# Antibody variants against the Mycoplasma Veg protein

The target is the Veg protein of an unclassified Mycoplasma: MNITKIKNMLEENASKNVRFKFNGNRNQTEEFNGKIINTYKYLFVVKPNDTGIKRSFTYTDILIGNLEIHFED

The starting Fv, numbered sequentially along its heavy (H:) and light (L:) chains: VH: QVQLLESGGGLVQPGRSLRLSCAASGFTVSNYSMHWVRQPPGKGLEWVSGSTSNGRRIVYADSVKGRFTISRDSAKNSLHLQMNSLRVEDTALYYCAKATSYYDPRRQIIVWKMIWGQGTMVTVSS VL: AIRMTQSPSSLSASVGDRVTITCRASQSVDSELNWYQQKPGKAPNLLIYAATSLQSGVPSRFSGSGSGTDFTLTISSLQPEDFATYYCQQLESYPWTFGGGTKVEIK

Computed backbone of the complex, before any changes:
């Protein structure tokens, strides 16, 4: 598995409002709904529904499970 | 519920063109990876073409490159395949497919699932 | 393109038999491989995704195993409705490619 495959998968799903689960903060889990609004070479940008304040994550955050994305069909 | 209905097949002479349509319901075509897969009568399956949801990545099988064009129509919620310079070996049942994917971090793989339409028959014969 | 070699191309079996179908990739596809069942006049139906995961609504007599280059679909006790053609598909990279199919016929 490589970062390019993760980026491609996110682009396959980028139009959806989805649920994010972020486990990167000291023993805390954060969940929010939002959209992926940009995908760059090494990072991507999310706009949370609740705050509207753009956040960036790396594709590595997904690769190692720090950020989970749940796509509804 | 998710449904895909292909149309536009028929009998055409070699060298002619045909345009296939795939009407989607139960989902928005622009949100998903969409594909064409074909099956010659009595033979196996061959992937023909695919397009990412945003349309920025379009890929074709070598056997159809330069002759076939995949496209979407957001207003009609449909997928299309323009087939030019048709050959006898293009004779097949053409399926439209919706592909969904997600990442499994435990296995570190992309999981793909495809949902298929019923197909539309294209016969290329003199 | 990744070549998928499926064997056997056909087999004859009786109800109750254990059936094994193999699929070999020309290079590693990790576990990004699906198995389909197709009956005459119908679209393929997904049986197994990600090499080993059973699709919802598919009977538990179907199972998939393997990773990398060698994959197996097993039907533990063949039923009358299982007489069909089976295909593997790699989805690791474009162009996505299918095995040549295995026709399972009644003995």
């Amino acid at each position: 598995m490589n970062i390019t495959k993760i980026k491609n998968m996110l682009e396959e799903n980028a139009s959806k409002n989805v649920r994010f689960k972020f486990n990167g903060n000291r023993n805390q889990t954060e969940e929010f709904n939002g959209k992926i609004i940009n995908t760059y070479k090494y990072l991507f940008v999310v706009k949370p529904n609740d705050t509207g304040i753009k956040r960036s994550f790396t594709y590595t955050d997904i690769l190692i499970g720090n950020l989970e994305i749940h796509f509804e069909d | 519920q998710v449904q895909l209905l292909e149309s536009g097949g028929g009998l055409v002479q070699p060298g002619r063109s045909l345009r296939l349509s795939c009407a989607a319901s139960g989902f928005t075509v622009s949100n998903y990876s969409m594909h064409w897969v074909r099956q010659p009568p009595g033979k196996g399956l061959e992937w023909v073409s695919g397009s990412t949801s945003n349309g920025r990545r379009i890929v074709y099988a070598d056997s159809v490159k330069g002759r076939f064009t995949i496209s979407r129509d957001s207003a009609k919620n449909s997928l299309h395949l323009q087939m030019n310079s048709l050959r006898v070996e293009d004779t097949a049942l053409y399926y439209c497919a919706k592909a969904t994917s997600y990442y499994d971090p435990r296995r570190q793989i992309i999981v793909w699932k495809m949902i298929w339409g019923q197909g539309t028959m294209v016969t290329v014969s003199s | 393109a990744i070549r998928m070699t499926q064997s056997p191309s056909s087999l004859s079996a009786s109800v109750g038999d254990r059936v094994t179908i193999t699929c070999r990739a020309s290079q590693s596809v990790d576990s990004e491989l699906n198995w389909y069942q197709q009956k005459p006049g119908k679209a393929p139906n997904l049986l197994i995704y990600a090499a080993t995961s059973l699709q919802s609504g598919v009977p538990s007599r179907f199972s998939g195993s393997g990773s990398g280059t060698d994959f197996t679909l097993t039907i533990s006790s063949l039923q009358p409705e299982d007489f069909a053609t089976y295909y593997c598909q790699q989805l690791e990279s474009y162009p996505w490619t299918f095995g040549g199919g295995t026709k399972v016929e009644i003995k």

All structures and outcomes here are a model's predictions, and none has been tested experimentally.

## H:Y32F and H:R57T

With H:Y32F and H:R57T, the design is predicted to bind far worse than the starting antibody, which remains the incumbent. Originally, H:Tyr32 in CDR-H1 rests against the target's Lys16, and H:Arg57 in CDR-H2 against its Asn8 (target residues carry no prefix). The swaps remove a hydroxyl and a long, charged side chain. The model cannot place the variant reliably, so the cause stays open.

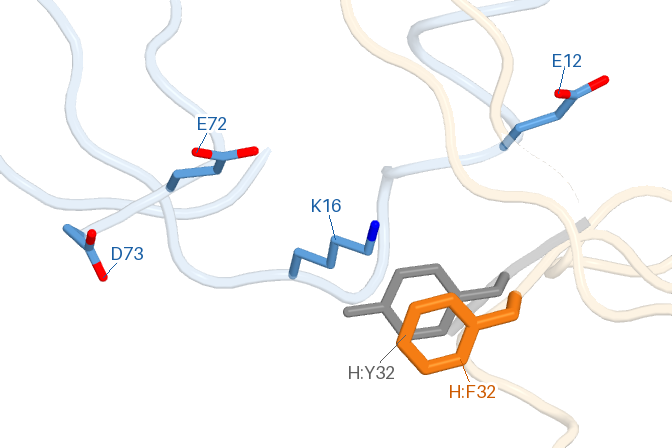
H:Y32F near Glu12, Lys16, Glu72 and Asp73, with the old side chain gray, the new one orange and target residues blue. Dashes in these pictures mark polar contacts in a single prediction; the text counts only contacts that most of the models share.

## H:T100N, H:W112Y and L:E32W

Combining H:T100N, H:W112Y and L:E32W makes binding less likely, by the model. In the incumbent, H:Thr100 has no consistent contact, H:Trp112 lies against Glu12, and L:Glu32 forms a salt bridge with Lys5. No dependable pose emerges, but a smaller ring beside Glu12 and a lost acid beside Lys5 are both plausible costs.

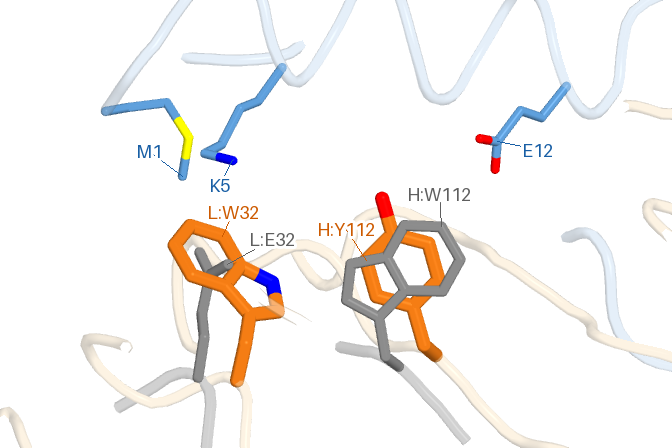
L:E32W and H:W112Y with Met1, Lys5 and Glu12.

## H:S33R, H:S53I and H:Y103L

The design carrying H:S33R, H:S53I and H:Y103L is predicted to bind worse, and its position is uncertain. In the incumbent, H:Ser33 hydrogen-bonds to Glu12, and H:Ser53 to the backbone of Glu11 and Glu12. H:Tyr103 of CDR-H3 nestles among Met1, Ile6, Ile62 and Leu63 while bonding to the Leu63 backbone. Leucine preserves hydrophobicity but lacks tyrosine's reach and hydroxyl, though crowding at the serine positions could also be responsible.

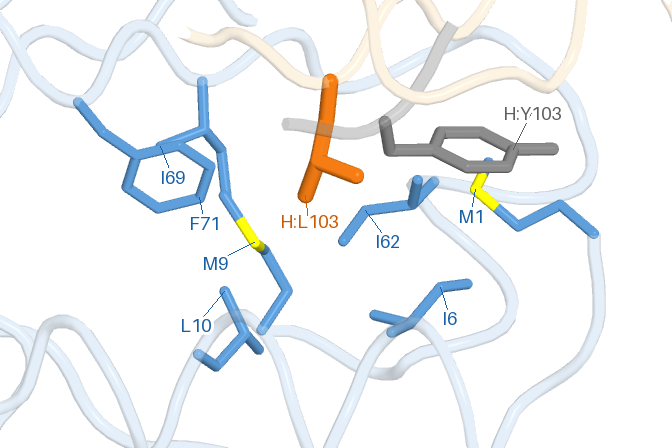
H:Y103L amid Met1, Ile6, Met9, Ile62 and Phe71.

## H:S53A and H:I109T

After H:S53A and H:I109T, predicted binding is about the same, and the incumbent stays. H:Ala53 gives up the serine's hydrogen bonds and only grazes Glu11, Glu12 and Ala14. H:109 just brushes Met1 with either side chain. The serine hydroxyl seems dispensable here, although a new salt bridge from L:Asp30 to Lys5 may offset its loss.

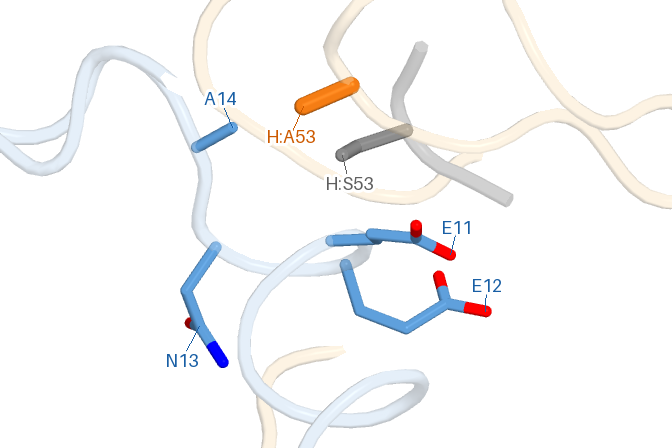
H:S53A beside Glu11, Glu12, Asn13 and Ala14.

## H:T52S, H:S101V and L:E92H

Together, H:T52S, H:S101V and L:E92H give a design predicted to bind far better, and it becomes the incumbent. H:Ser101 hydrogen-bonded to Asn13 through both side chain and backbone. Valine keeps the backbone bond and adds packing against Met9 and Glu12. H:Ser52 retreats from Glu12, which gains bonds to H:Ser53 and loses the one to H:Ser33. L:His92 retains a backbone bond to Lys5 but forfeits the salt bridge. Valine's nonpolar fit is an attractive explanation, though this design cannot separate the swaps.

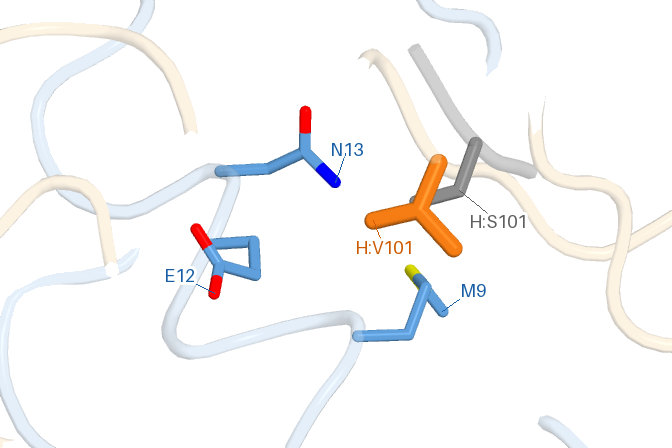
H:S101V with Met9, Glu12 and Asn13.

## H:V101K and L:H92W

By the model, H:V101K with L:H92W is far less likely to bind. H:Lys101 still touches Met9 and forms a salt bridge with Glu12, while L:Trp92 adds packing on Lys5. However, the pose shifts, the backbone bond to Asn13 disappears, H:Ser53 loses bonds to Glu12, and H:Tyr32 leaves Lys16. The new contacts apparently fail to repay what the larger side chains displace.

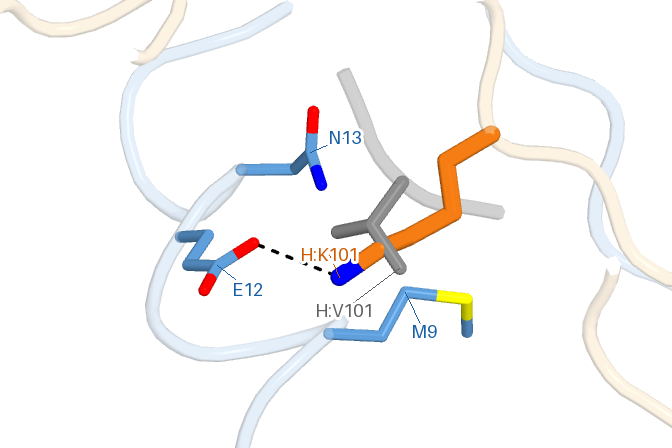
H:V101K with Met9, Glu12 and Asn13.

## H:S52K and H:Y102L

The swaps H:S52K and H:Y102L are predicted to make binding far worse. Where serine skimmed Glu12, H:Lys52 reaches Glu11 for a salt bridge, and H:Leu102 meets Phe71 as tyrosine did. Meanwhile H:Trp112 loses its hold on Glu12. That may matter, but the contacts do not explain so large a drop.

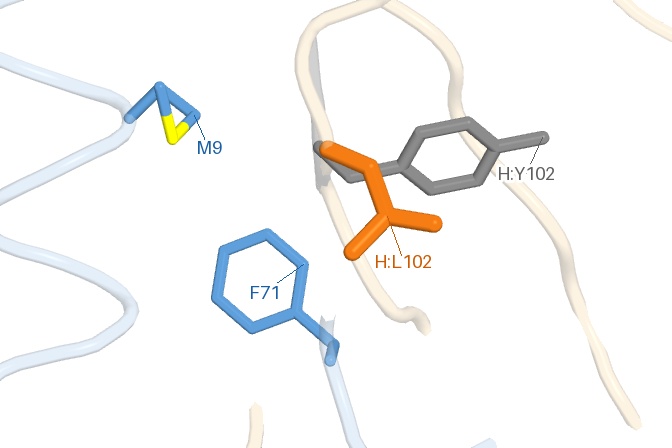
H:Y102L beside Met9 and Phe71.

## L:H92E and L:Y94K

With L:H92E and L:Y94K in CDR-L3, the design is predicted to bind better and takes over as incumbent. The restored L:Glu92 trades histidine's backbone bond for packing and a salt bridge with Lys5. L:Lys94 pairs with Glu12, replacing a tyrosine that had no lasting contact. Each swap brings a charge opposite to its target partner's, so either or both may contribute.

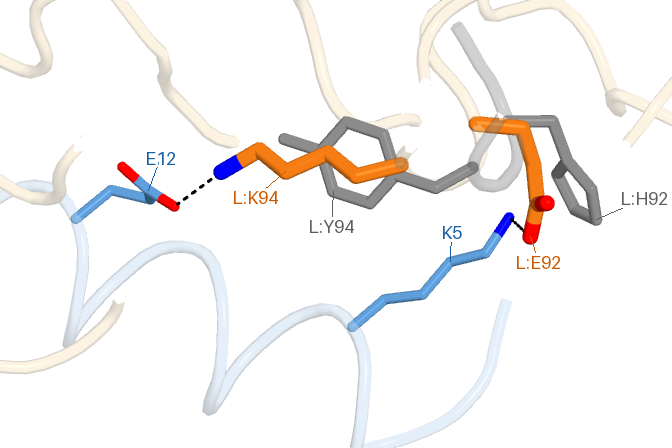
L:H92E and L:Y94K with Lys5 and Glu12.

## H:N54L and H:Y102M

Predicted binding hardly changes with H:N54L and H:Y102M, so neither is kept. H:Asn54 lay against Ala14, whereas leucine only skims Glu11. H:Met102 takes over the contact with Phe71, suggesting that this position does not need an aromatic ring.

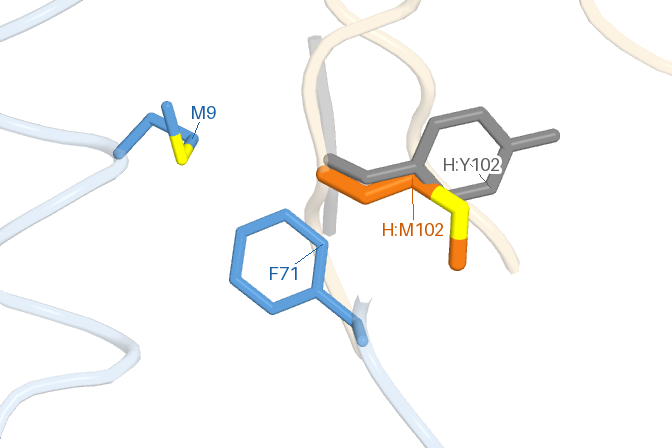
H:Y102M beside Met9 and Phe71.

## H:N31T, H:R57Y and H:I110D

A design with H:N31T, H:R57Y and H:I110D is far less likely to bind, by the model. H:31 remains marginal. H:Arg57, by now salt-bridged to Glu11, gives way to a tyrosine offering a neutral hydrogen bond. H:Ile110 covered Met1, Lys5 and Met9, but aspartate touches only the methionines. A carboxylate against nonpolar side chains sheds water with little compensation, a likely cost alongside the lost salt bridge.

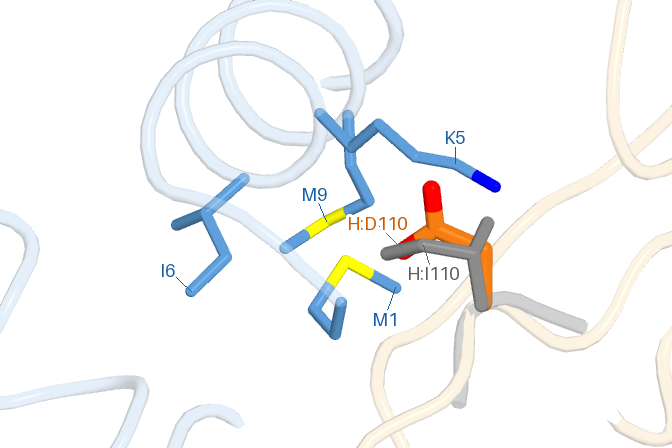
H:I110D among Met1, Lys5, Ile6 and Met9.

## H:Y32R and H:I110L

Pairing H:Y32R with H:I110L is predicted to leave binding far worse. H:Arg32 finds a salt bridge with Asp73 but brings positive charge close to Lys16, where tyrosine simply packed. H:Leu110 keeps Lys5 and Met9 yet loses Met1, and L:Asp30 no longer pairs with Lys5. Repulsion and a poorer hydrophobic fit may both contribute.

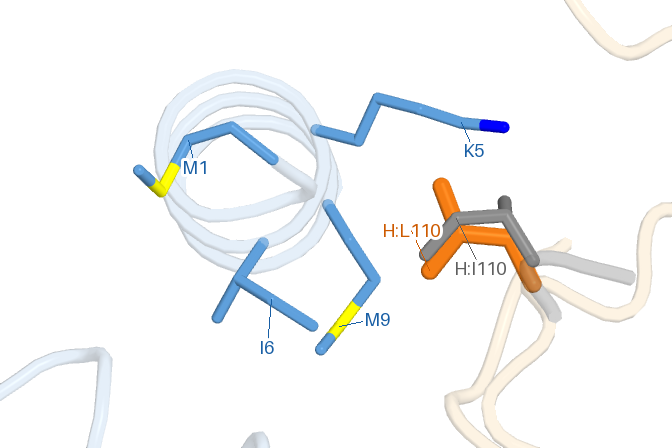
H:I110L among Met1, Lys5, Ile6 and Met9.

## H:N31H

The single swap H:N31H is predicted to bind better, making it the new incumbent. Asparagine had only glancing contact with Ser15 and Lys16. Histidine settles against both, and its backbone hydrogen-bonds to Lys16. Next door, H:Tyr32 gains packing on Asp73, while the bonds around Glu12 rearrange. The flat, polar ring probably helps seat CDR-H1 on this loop of the target.

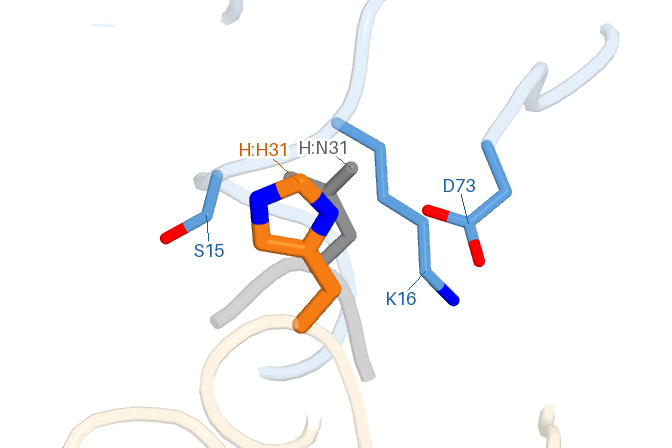
H:N31H with Ser15, Lys16 and Asp73.

## H:Y32A and H:Y103E

Replacing two tyrosines through H:Y32A and H:Y103E makes binding far less likely, by the model, which finds no trustworthy pose. Alanine cannot span Lys16 and Asp73 or reproduce the hydrogen bond from H:Tyr32 to Asp73. Glutamate would put a charge into the hydrophobic patch of Met1, Ile6, Ile62 and Leu63. Either could account for the decline.

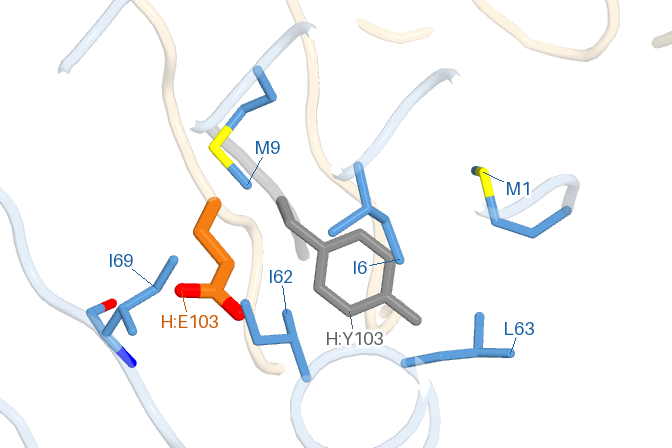
H:Y103E, overlaid on the earlier design's pose, among Met1, Ile6, Ile62 and Leu63.

## H:V101G

On its own, H:V101G is predicted to bind far worse. Glycine loses valine's packing on Met9 and Glu12 and the backbone bond to Asn13, leaving only faint contacts. H:Ser33 gains bonds to Glu12, but H:His31 loses its bond to Lys16 and H:Tyr32 its packing on Asp73. This isolated swap shows the value of valine in the model, probably in filling space and steadying CDR-H3.

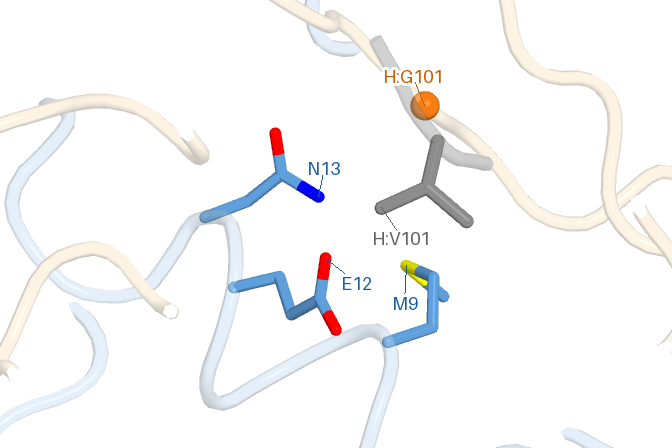
H:V101G with Met9, Glu12 and Asn13.

## H:H31W, H:Y32V and H:V101F

For H:H31W, H:Y32V and H:V101F, the prediction is far worse binding. H:Trp31 keeps the backbone bond to Lys16 but packs on Asp73 instead of Ser15 and Lys16, and the short H:Val32 scarcely reaches Asp73. H:Phe101 contacts Met9, Asn13 and Phe71 without valine's backbone bond, while H:Trp112 leaves Glu12. The larger rings seem to redirect contacts, though the missing tyrosine may matter as much.

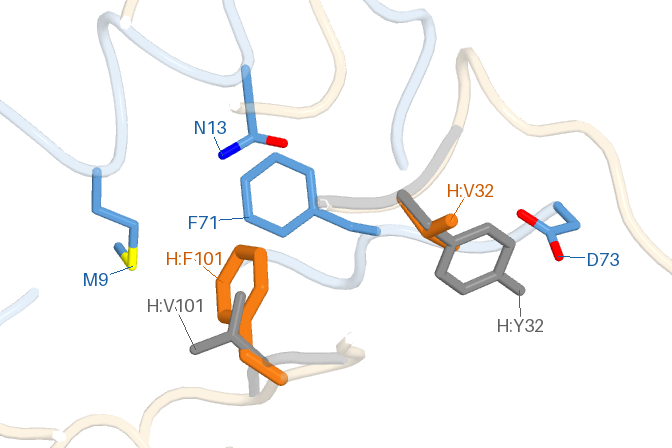
H:V101F and H:Y32V with Met9, Asn13, Phe71 and Asp73, with the old binder overlaid on the new pose.

## H:S30A, H:S33R and H:Y103Q

The model rates the design with H:S30A, H:S33R and H:Y103Q far less likely to bind. H:Ala30 drops a slight contact with Ser15, and H:Arg33 turns a slight contact with Glu12 into a salt bridge. H:Gln103 retains only Met1 from the tyrosine's hydrophobic patch and loses the bond to Leu63. H:Tyr32 also releases Asp73. Vacating the patch is a likely cause, although both designs with H:Arg33 fare poorly and it may share the blame.

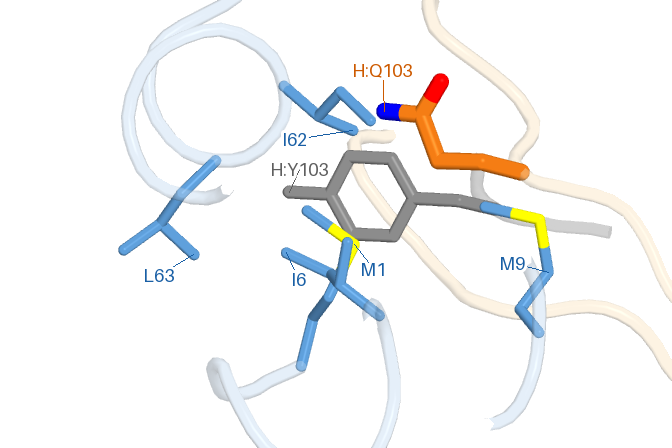
H:Y103Q among Met1, Ile6, Met9, Ile62 and Leu63.

## H:V101L, L:E32Q and L:E92K

With H:V101L, L:E32Q and L:E92K, the antibody is predicted to bind worse. It adopts a different pose, in which H:Leu101 leaves Met9, Glu12 and Asn13 to pack on Phe71 and bond to its backbone. Neither L:Gln32 nor L:Lys92 makes a persistent contact, whereas both glutamates paired with Lys5. Losing this attraction may let the antibody move, so leucine cannot be judged separately.

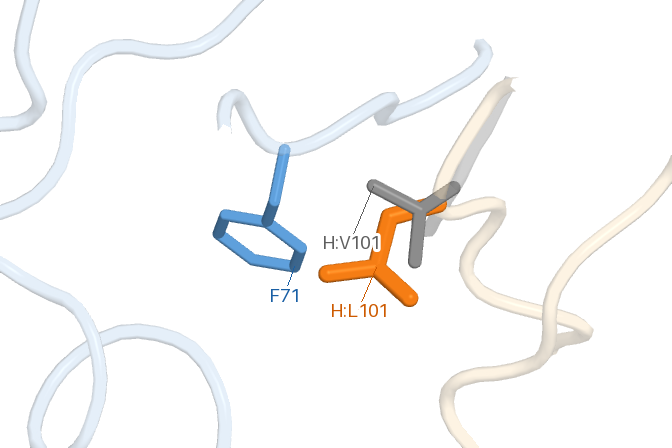
H:V101L beside Phe71, with the old binder overlaid on the new pose.

## H:S53F, H:R57L and H:I109Q

Binding is predicted to be far worse with H:S53F, H:R57L and H:I109Q. H:Phe53 lies over Glu12, Ala14 and Ser15 but loses the hydrogen bonds to Glu12, and H:Leu57 abandons the salt bridge with Glu11. H:109 stays peripheral at Met1. Since alanine was tolerated at H:53, excess bulk or the missing arginine seems a likelier cause than the lost hydroxyl.

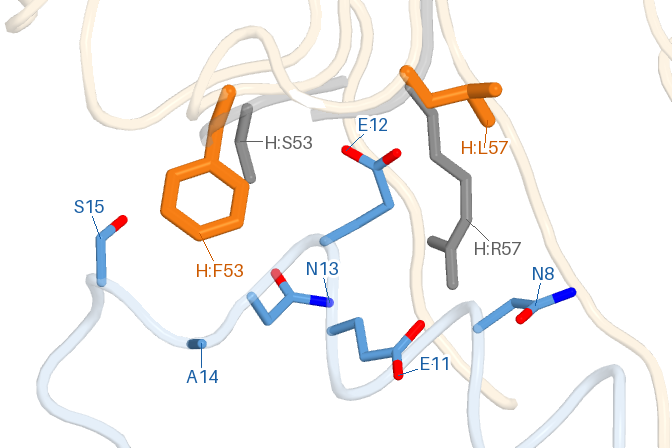
H:S53F and H:R57L with Asn8, Glu11, Glu12, Ala14 and Ser15.

## What the target wants from a binder

The best design overall carries H:N31H, H:T52S, H:S101V and L:Y94K. It has a confidently modelled interface and is predicted to bind far better than the start.

Its sequence is: VH: QVQLLESGGGLVQPGRSLRLSCAASGFTVSHYSMHWVRQPPGKGLEWVSGSSSNGRRIVYADSVKGRFTISRDSAKNSLHLQMNSLRVEDTALYYCAKATVYYDPRRQIIVWKMIWGQGTMVTVSS VL: AIRMTQSPSSLSASVGDRVTITCRASQSVDSELNWYQQKPGKAPNLLIYAATSLQSGVPSRFSGSGSGTDFTLTISSLQPEDFATYYCQQLESKPWTFGGGTKVEIK

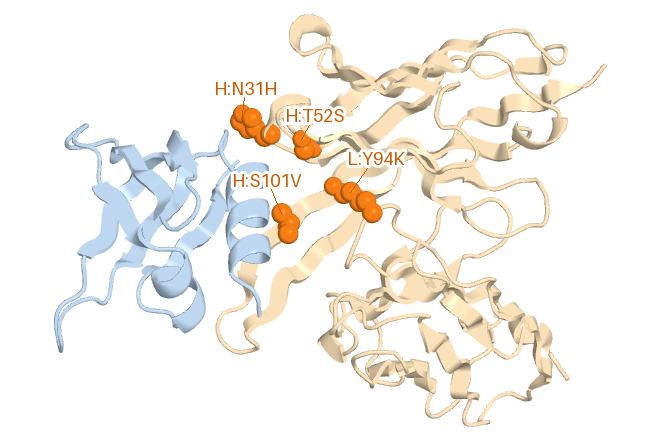
The whole final complex, with the target pale blue, the binder pale orange and side chains that differ from the start as orange spheres.

The predictions favor a hydrophobic core supplied by CDR-H3: tyrosine at H:103 for Met1, Ile6, Ile62 and Leu63, isoleucine at H:110 over Met1, Lys5 and Met9, and tryptophan at H:112 against Glu12. H:101 suits a compact valine that touches Met9 and Glu12 while its backbone bonds to Asn13. In CDR-H1, histidine at H:31 and tyrosine at H:32 cover Ser15, Lys16 and Asp73. Single swaps directly support only H:His31 and H:Val101, and the other preferences are inferred from combinations.

Around this core, the model favors matched charges, with L:Asp30, L:Glu32 and L:Glu92 at Lys5 and H:Arg57 at Glu11. L:Lys94 is retained, although its salt bridge with Glu12 is not among the final contacts. Small residues suit H:33, H:52 and H:53, while H:54, H:102 and H:109 tolerate some variation.

The predictions argue against glycine or long and bulky side chains at H:101, charged or amide replacements in the hydrophobic core, positive charge beside Lys5 or Lys16, and stripping the acids around Lys5. They also give little reward for a new salt bridge that comes at the expense of existing packing.